# Minibinder design against a DUF6626 family protein

The target is a DUF6626 family protein from Pseudomonadota, and its sequence may represent only one domain. The site combines a nonpolar, largely helical patch with a polar border that is acidic on one side and carries lysines on the other.

Target sequence: MNNQTALNEIYNTLSNIGVVDTKREFYIDWLNRSEGYVRYLKHNNKQPSTDALAICSSKLKHYSKLLQQKKTTKMIELASVFTTYSTKLDLMICDNSTSKWMKQMNERTERTERIERIERIERTVH

The starting binder, 84 residues long: SLPERLARQFVRRLRRRGYRFDESEQKAVDEVIDAVASGAFENEEEVLDLIEELIESEDEEFSVLLPYFYLYFLIHFDRIRLSR

The predicted pose of the binder on its target:
């Protein structure tokens, strides 16, 4: 599942319970992004940033904690929905970050091996 | 009043999403609006406390709308308080 799909699921849930009215409101209030962010991502064929996921996750945790303090069954059930989405976002953030540093490490290894191969060839010709 | 406007706005949002209120849900909606409209409140916490009291006072399982009202007010009061 990619970042946009996960955020769309959260948007639909928040919209169905009346918390947000439009995607514009969701991006401003829950991702701390400008009104044009949706169009920007689509135009540039990009996914929402890891920072946007983190802000959304943090806000979900905040309200989940406040709802759980009320101890009624229905409040706890609603809080559970928010915690479930927050946990999903946190796991995606970790996966995205792992992919980044593994890619960088692989690129550095390939560069080093190429340099060593060139130096070995130069030494052999000598 | 601000609480009454927020409650009516919340109901309009749900109806736009296709939410259909059965008789029990409509009664719960009306009860929240009447309570919020008729109450003299000093601060946002009193409105939240009122909604929580309504949730706790129901003998039957009412719609999940009351927790949704609570969350809606909570978010809007945070937004107003932090915008200064």
């Amino acid at each position: 599942m990619n970042n946009q799909t996960a955020l769309n699921e959260i948007y639909n849930t928040l919209s169905n319970i009346g918390v947000v009215d439009t995607k514009r409101e969701f991006y401003i209030d829950w991702l701390n992004r400008s009104e044009g962010y949706v169009r920007y991502l689509k135009h540039n064929n990009k996914q929402p940033s890891t920072d946007a996921l983190a802000i959304c996750s943090s806000k979900l945790k905040h309200y989940s904690k406040l709802l759980q303090q009320k101890k009624t069954t229905k409040m706890i059930e609603l809080a559970s929905v928010f915690t479930t989405y927050s946990t999903k976002l946190d796991l995606m953030i970790c996966d995205n970050s792992t992919s980044k540093w593994m890619k960088q490490m692989n690129e550095r290894t390939e560069r080093t091996e190429r340099i060593e191969r060139i130096e070995r060839i130069e030494r052999t010709v000598h | 009043s601000l609480p009454e406007r927020l409650a009516r706005q919340f109901v309009r949002r749900l109806r736009r999403r296709g939410y259909r209120f059965d008789e029990s849900e409509q009664k719960a909606v009306d009860e929240v609006i009447d309570a919020v409209a008729s109450g003299a409140f000093e601060n946002e916490e009193e409105v939240l406390d009122l909604i929580e009291e309504l949730i706790e006072s129901e003998d039957e399982e009412f719609s999940v709308l009351l927790p949704y009202f609570y969350l809606y007010f909570l978010i809007h009061f945070d937004r107003i308080r932090l915008s200064r």

Nothing was measured in the laboratory, and all structures and outcomes here are computed predictions. Each variant was built on the best design so far, the current lead, and compared with it.

## Helix 4 against the target's Tyr63

The first variant was Ile75Leu, at a helix 4 residue that packed against the target's Val19, Trp30 and Tyr63. Binding was predicted to be impaired, and the starting design remained the lead. Leucine touched the same residues, and binder Phe62 picked up target Lys74, so the contacts do not explain the loss. Isoleucine's branch near the backbone may have fitted better.

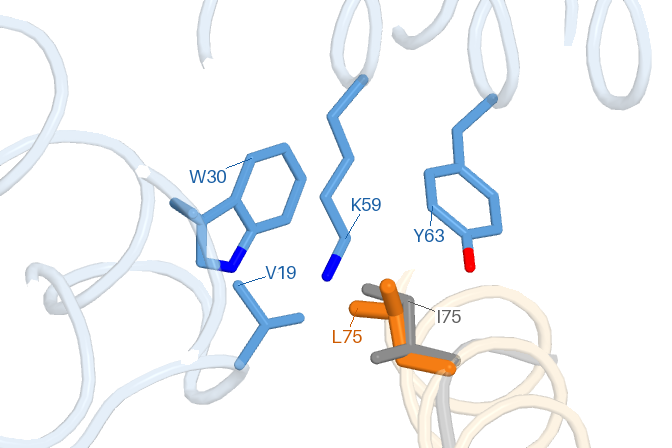
Binder Ile75Leu beside target Val19, Trp30 and Tyr63, with the old side chain in gray, the new one in orange and target residues in blue. Dashes in these pictures mark polar contacts in a single prediction; the discussion ignores those that don't recur across predictions.

Leu74Ala shortened the neighboring side chain, which rested on the target's Tyr63 and Leu66. The predicted change in binding was essentially nil, and the substitution was not kept. Alanine only grazed those residues, but binder Tyr70 now reached Leu66, perhaps making up for the lost packing.

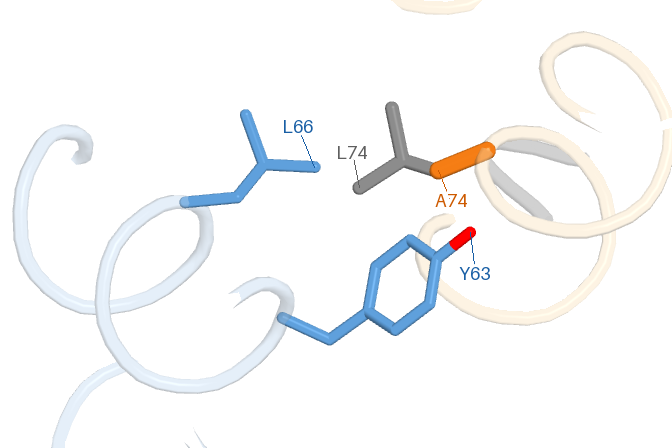
Binder Leu74Ala with target Tyr63 and Leu66.

## Helix 1, the loop and the polar border

Arg17Glu/Phe62Ile/Tyr70Asn changed three separate regions. Arg17, on helix 1, hydrogen-bonded to target Ser15, and loop residue Phe62 had no stable contact. Tyr70, on helix 4, packed against target Leu67, Lys70 and Met75 and hydrogen-bonded to Lys70. Relative to the current lead, this variant was predicted to bind far worse, and it was dropped. Glu17 kept the Ser15 bond but brought a negative charge near target Asp21, Ile62 made no lasting contact, and Asn70 retained only Met75. Charge repulsion and loss of the aromatic ring could both have contributed.

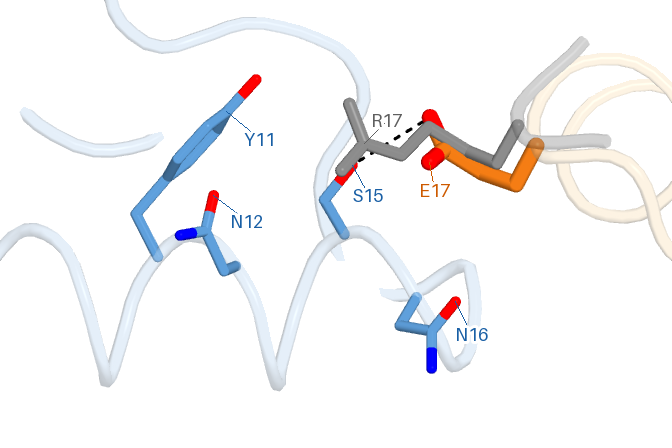
Binder Arg17Glu with target Tyr11, Asn12, Ser15 and Asn16.

Arg16Ala/Tyr70Asp replaced the same tyrosine together with a helix 1 arginine that formed a salt bridge to target Asp21. The expected effect on affinity was strongly detrimental, so the lead stood. Ala16 lost touch with the target. Asp70 formed a salt bridge to target Lys70 and still touched Met75, while binder Leu71 picked up Leu67. The new charge pair apparently could not offset the combined loss of the ring and the Asp21 bridge.

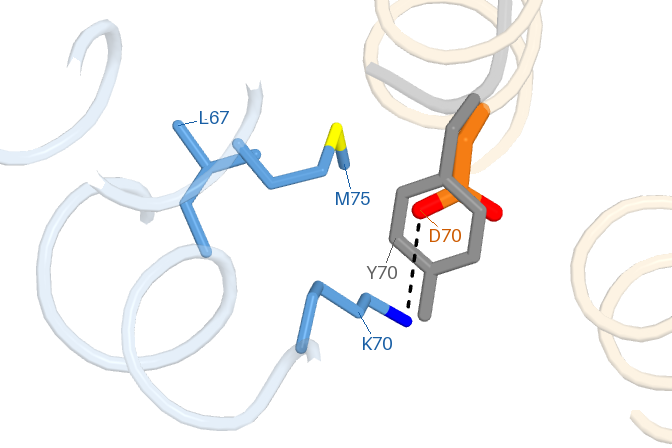
Binder Tyr70Asp with target Leu67, Lys70 and Met75.

Phe62Trp enlarged the loop residue that had no stable target contact. The variant roughly tied with the current lead on predicted affinity and was set aside. Tryptophan merely brushed target Lys74, suggesting that extra bulk here found little to pack against.

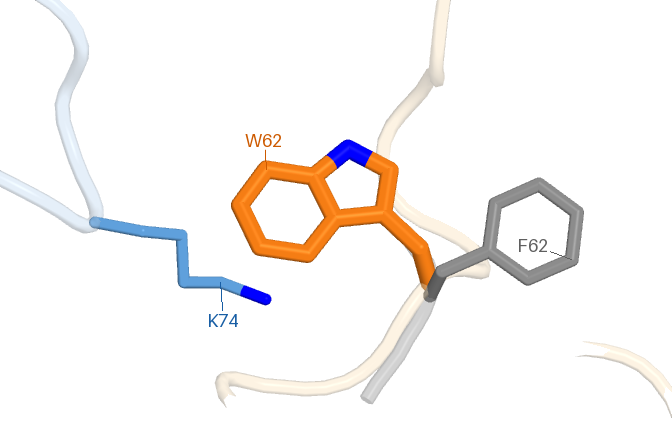
Binder Phe62Trp with target Lys74.

Arg17Gln/Arg79Lys altered the arginine bonded to target Ser15 and a helix 4 arginine that bridged to target Glu25 and Asp29. Computed affinity was about unchanged, and the pair was not adopted. Gln17 preserved the Ser15 hydrogen bond and packing, while Lys79 bridged only to Asp29. A neutral polar group seemed sufficient at position 17.

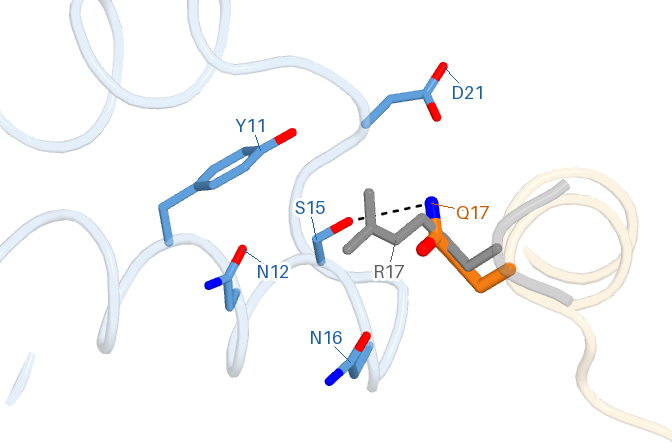
Binder Arg17Gln with target Tyr11, Asn12, Ser15, Asn16 and Asp21.

Arg16Lys/Phe62Lys placed lysines at the partner of target Asp21 and at the noncontacting loop position. Binding was predicted to improve, and this variant became the current lead. Lys16 kept the salt bridge, Lys62 had no persistent contact, and binder Leu71 gained packing on target Leu67. These small differences do not clearly explain the gain. A polar residue may have suited the loop better, but neither substitution was tested alone.

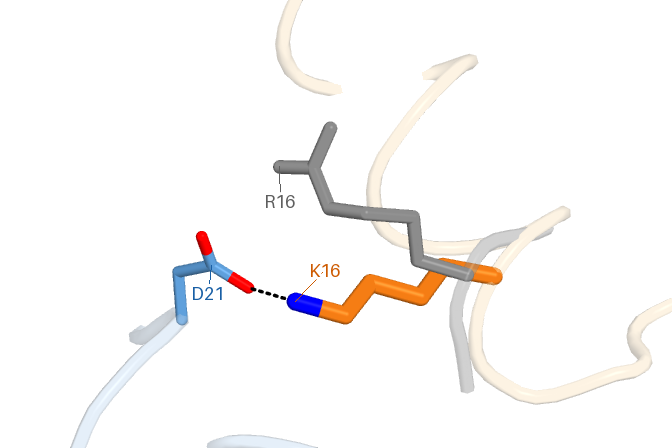
Binder Arg16Lys with target Asp21.

In Phe10Arg/Arg17Lys/Ile55His, the outgoing Phe10 on helix 1 lay against target Gly18, Arg17 bonded to target Ser15, and Ile55 on helix 3 packed against target Thr72. The modelled change in binding was a large decrease, and the variant was discarded. Arg10 hydrogen-bonded to the Gly18 backbone and bridged to Asp21, Lys17 bonded to Ser15 and touched Asn16, and His55 stayed on Thr72. However, binder Arg13 lost its Gly18 packing, its hydrogen bond to the target's Val19 backbone and its bridge to Glu25. The new arginine may have displaced a better-placed neighbor, although the other substitutions cannot be cleared.

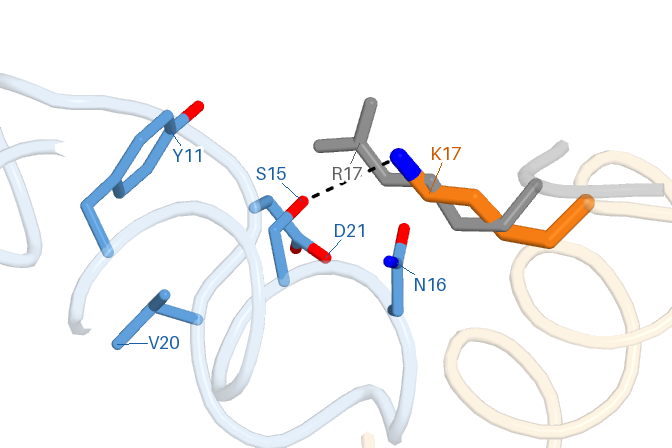
Binder Arg17Lys with target Tyr11, Ser15, Asn16, Val20 and Asp21.

## The nonpolar patch and its flanks

Leu71Ala trimmed a helix 4 residue that packed among the target's Val19, Tyr63, Leu67, Leu78 and Phe82. Relative to the current lead, it was predicted to bind better, and it was carried forward. Alanine touched only Leu67, so added contacts cannot account for the gain. Leucine may have been too bulky for the space, with the smaller, helix-favoring alanine letting helix 4 sit more comfortably.

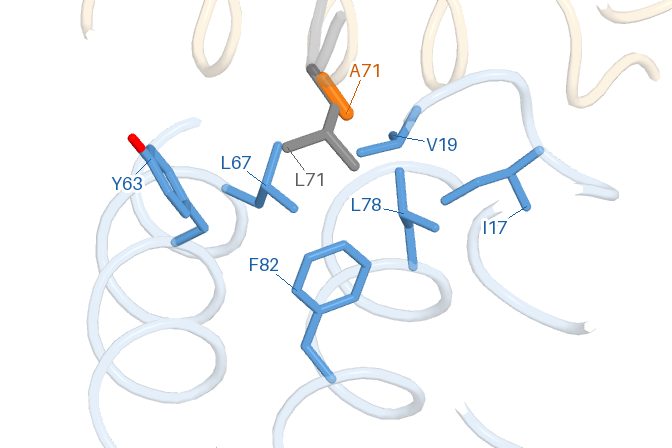
Binder Leu71Ala with target Ile17, Val19, Tyr63, Leu67, Leu78 and Phe82.

Leu2Thr/Glu60Asp/Arg79Lys changed two residues without stable target contacts, Leu2 on helix 1 and Glu60 in the loop, plus the arginine paired with target Glu25 and Asp29. The expected effect on affinity was beneficial, and all three entered the lead. Thr2 stayed off the target, and Lys79 kept both bridges. The loop now engaged target Lys74, through backbone hydrogen bonds from binder Asp60 and Ser63 and a salt bridge from binder Glu58. The shorter aspartate may have reshaped the loop to allow this, though its contribution was not isolated.

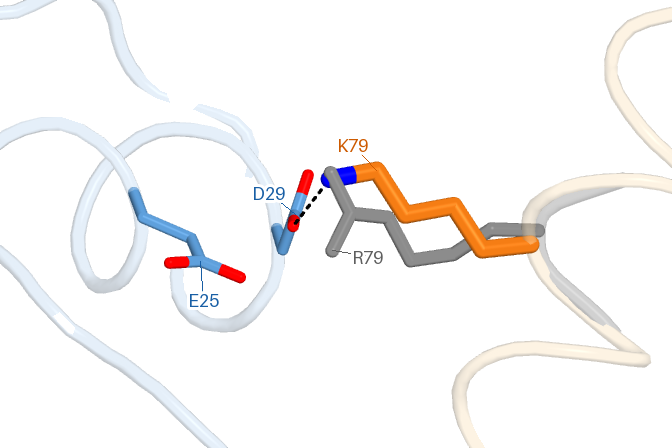
Binder Arg79Lys with target Glu25 and Asp29.

Lys27Arg/Ile75Val combined a noncontacting helix 2 position with the isoleucine against target Val19, Trp30 and Tyr63. The variant was about level with the current lead on predicted affinity and was not retained. Arg27 did not engage the target, and Val75 kept isoleucine's partners. Binder Arg13 added a hydrogen bond to the target's Gly18 backbone, and binder Leu74 reached target Leu67, without evident benefit.

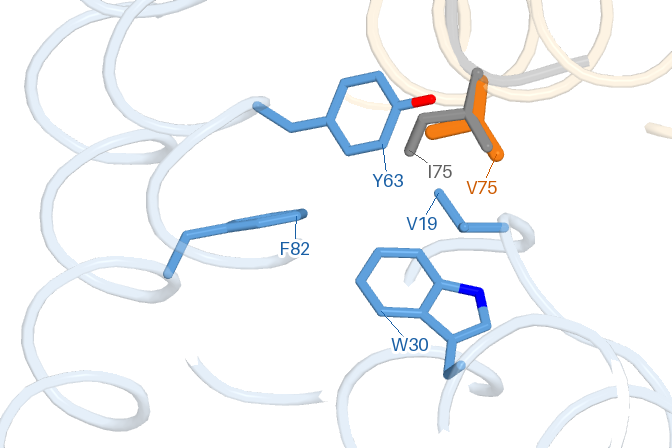
Binder Ile75Val, from the double substitution, with target Val19, Trp30, Tyr63 and Phe82.

Ile75Val was then tried alone at that same nonpolar contact. Computed affinity was again about unchanged, and the lead kept isoleucine. The contacts matched those of the double substitution, so Lys27Arg had apparently done little. Valine and isoleucine both branch at the beta carbon and leucine does not, which suggests that shape mattered here, although leucine was tested on an earlier lead.

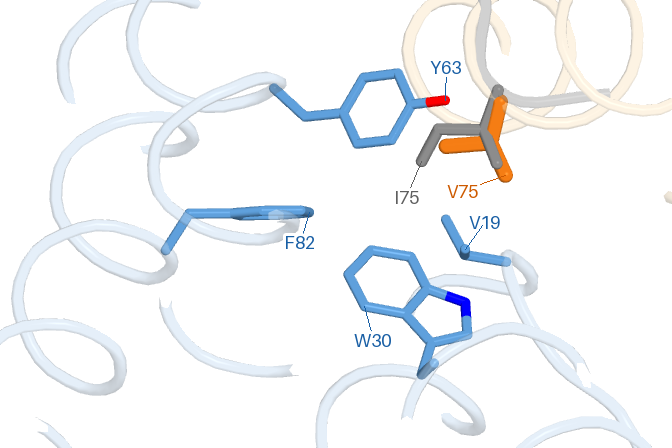
Binder Ile75Val alone, with target Val19, Trp30, Tyr63 and Phe82.

Tyr72Phe removed the hydroxyl from a helix 4 ring that only skimmed target Gly18 and Val19. Binding was predicted to be largely preserved, and the lead stayed as it was. Phenylalanine made the same faint contacts, while binder Leu74 again reached target Leu67. The hydroxyl appeared dispensable.

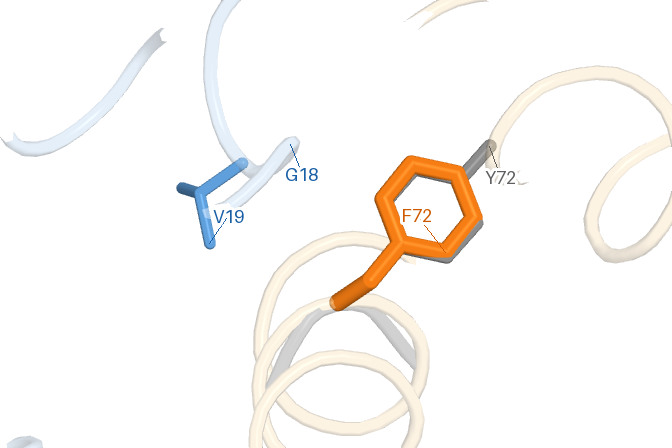
Binder Tyr72Phe with target Gly18 and Val19.

## Helix 1 and the edges of helix 4

Arg13Lys/Lys16Glu/Arg17Gln altered the basic face of helix 1. Arg13 packed on target Gly18, Val20 and Asp21, bonded to the Val19 backbone and bridged to Glu25. Lys16 paired with Asp21, and Arg17 touched target Ser15 and bonded to Asn16. The modelled change in binding was a decrease, and the variant was dropped. Lys13 shifted to Ser15 and Asp21, giving up Val19 and Glu25. Glu16 made no stable contact, and Gln17 bonded to the Ser15 backbone. Binder Tyr72 gained packing on Val19, but binder Leu14 left target Ile17 and binder Ser63 lost its bond to target Lys74. Since glutamine at 17 had been tolerated before, the likelier causes were losing arginine's reach at 13 and reversing the charge at 16.

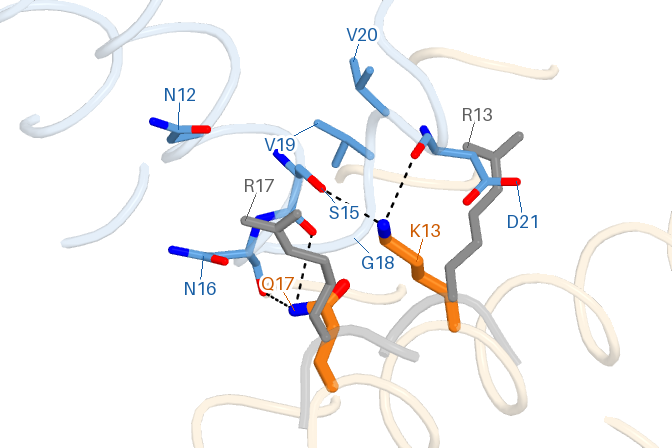
Binder Arg13Lys and Arg17Gln with target Ser15, Asn16, Gly18, Val19, Val20 and Asp21.

Arg17Gln/Tyr72Phe/His76Gln replaced the arginine on target Ser15 and Asn16, the tyrosine skimming target Gly18 and Val19, and a helix 4 histidine bonded to the Val19 backbone. Relative to the current lead, it was expected to bind about the same, and it was not kept. Gln17 bonded to Ser15 and Phe72 packed on Val19, while Gln76 only grazed Val19 and target Glu25. Binder Arg13 gained a bond to the Gly18 backbone as binder Phe10 and Leu14 lost their target packing. These peripheral contacts may have been minor, or the gains and losses may have cancelled.

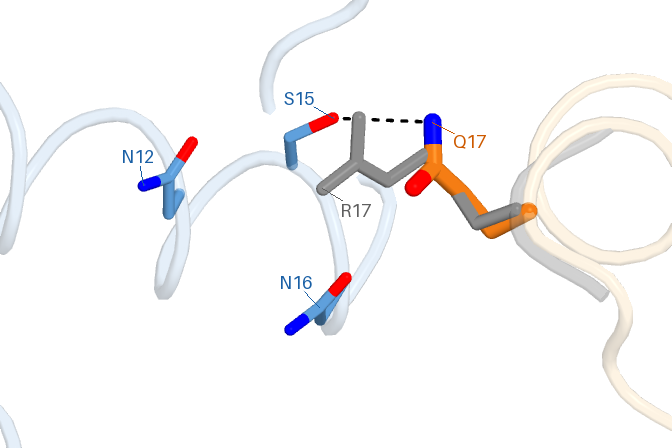
Binder Arg17Gln with target Asn12, Ser15 and Asn16.

Ala7Val/Tyr70Asp/Leu74Ala changed a noncontacting helix 1 residue, the tyrosine on target Leu67, Lys70 and Met75, and the leucine on target Tyr63 and Leu66. The predicted effect on affinity was severely detrimental, leaving the lead in place. Neither Val7 nor Ala74 held a target contact, and Asp70 touched Lys70 and Met75 without a hydrogen bond or salt bridge. Binder Ala71 and Ile75 reached target Met75 and Phe82, respectively, while helix 1 gained a bond to the target's Gly18 backbone but lost contacts at binder Phe10, Leu14 and Arg17. Leu74Ala had been tolerated while Tyr70 could cover for it, so removing both may have left this flank poorly packed.

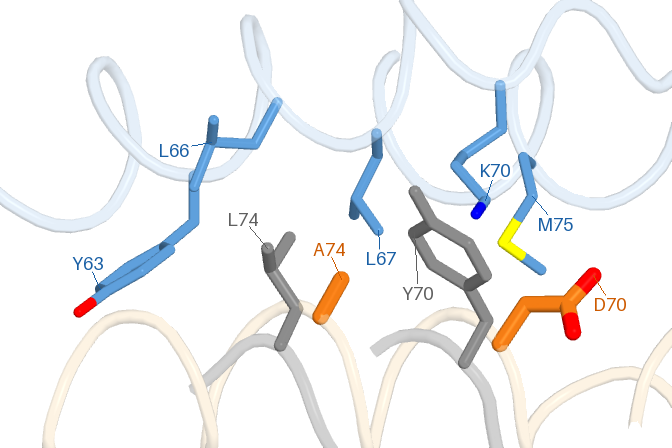
Binder Tyr70Asp and Leu74Ala with target Tyr63, Leu66, Leu67, Lys70 and Met75.

Pro67Ser replaced a proline early in helix 4 that packed on target Lys74 and Met75. The variant lost to the current lead on predicted affinity and was not adopted. Serine touched only Lys74, and binder Glu58, Asp60 and Ser63 all lost their polar links to that lysine. Binder Leu14, Glu56 and Asp60 gained packing on target Gly18, Thr72 and Lys74, respectively, apparently too little to compensate. Proline's rigid ring probably helped position the preceding loop.

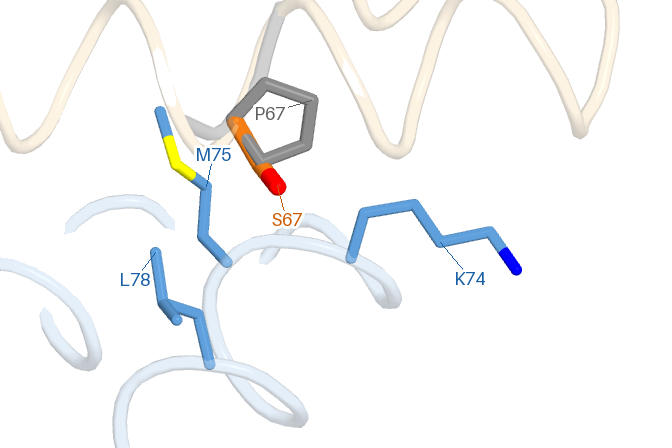
Binder Pro67Ser with target Lys74, Met75 and Leu78.

## The resulting interface

The best design carried Leu2Thr/Arg16Lys/Glu60Asp/Phe62Lys/Leu71Ala/Arg79Lys. It was predicted to bind far better than the start, with a confidently modelled interface.

Its sequence: STPERLARQFVRRLRKRGYRFDESEQKAVDEVIDAVASGAFENEEEVLDLIEELIESEDDEKSVLLPYFYAYFLIHFDKIRLSR

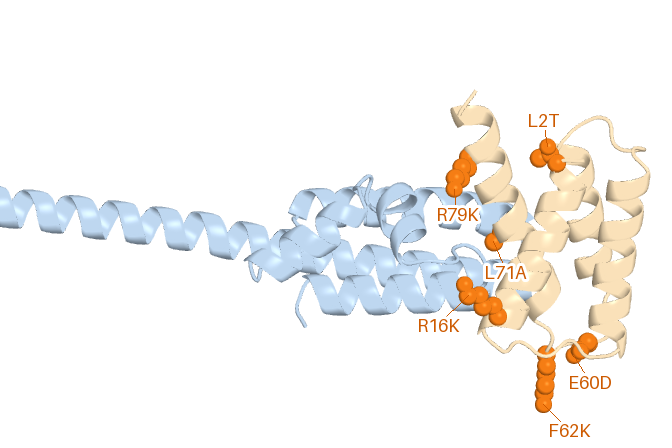
The final complex, with the target in pale blue, the binder in pale orange and side chains that differ from the start as orange spheres.

On the nonpolar patch, the predictions favored a well-fitted helix 4 over maximum bulk. That meant alanine at binder position 71, isoleucine or valine at 75 against target Val19, Trp30 and Tyr63, and tyrosine at 70 across target Leu67, Lys70 and Met75. Every variant with a small polar residue at 70 fared far worse, though always alongside other substitutions. Binder Tyr68 on target Ile17 and Leu78, Asp78 on target Tyr63 and Glu52 on target Lys70 also supported the interface but were never varied.

Around the patch, the predictions favored complementary charges. The binder's Arg13, Lys16 and Lys79 faced the target's acidic Asp21, Glu25 and Asp29, while binder Pro67 and the loop containing Glu58, Asp60 and Ser63 held target Lys74. Binder position 17 accepted glutamine, and position 72 accepted phenylalanine.

The clearest things to avoid, on these predictions, were leucine at binder position 71 or 75 and serine in place of Pro67. Combined substitutions also argued against removing the ring at 70, placing acidic residues at 16 or 17, and replacing or crowding Arg13.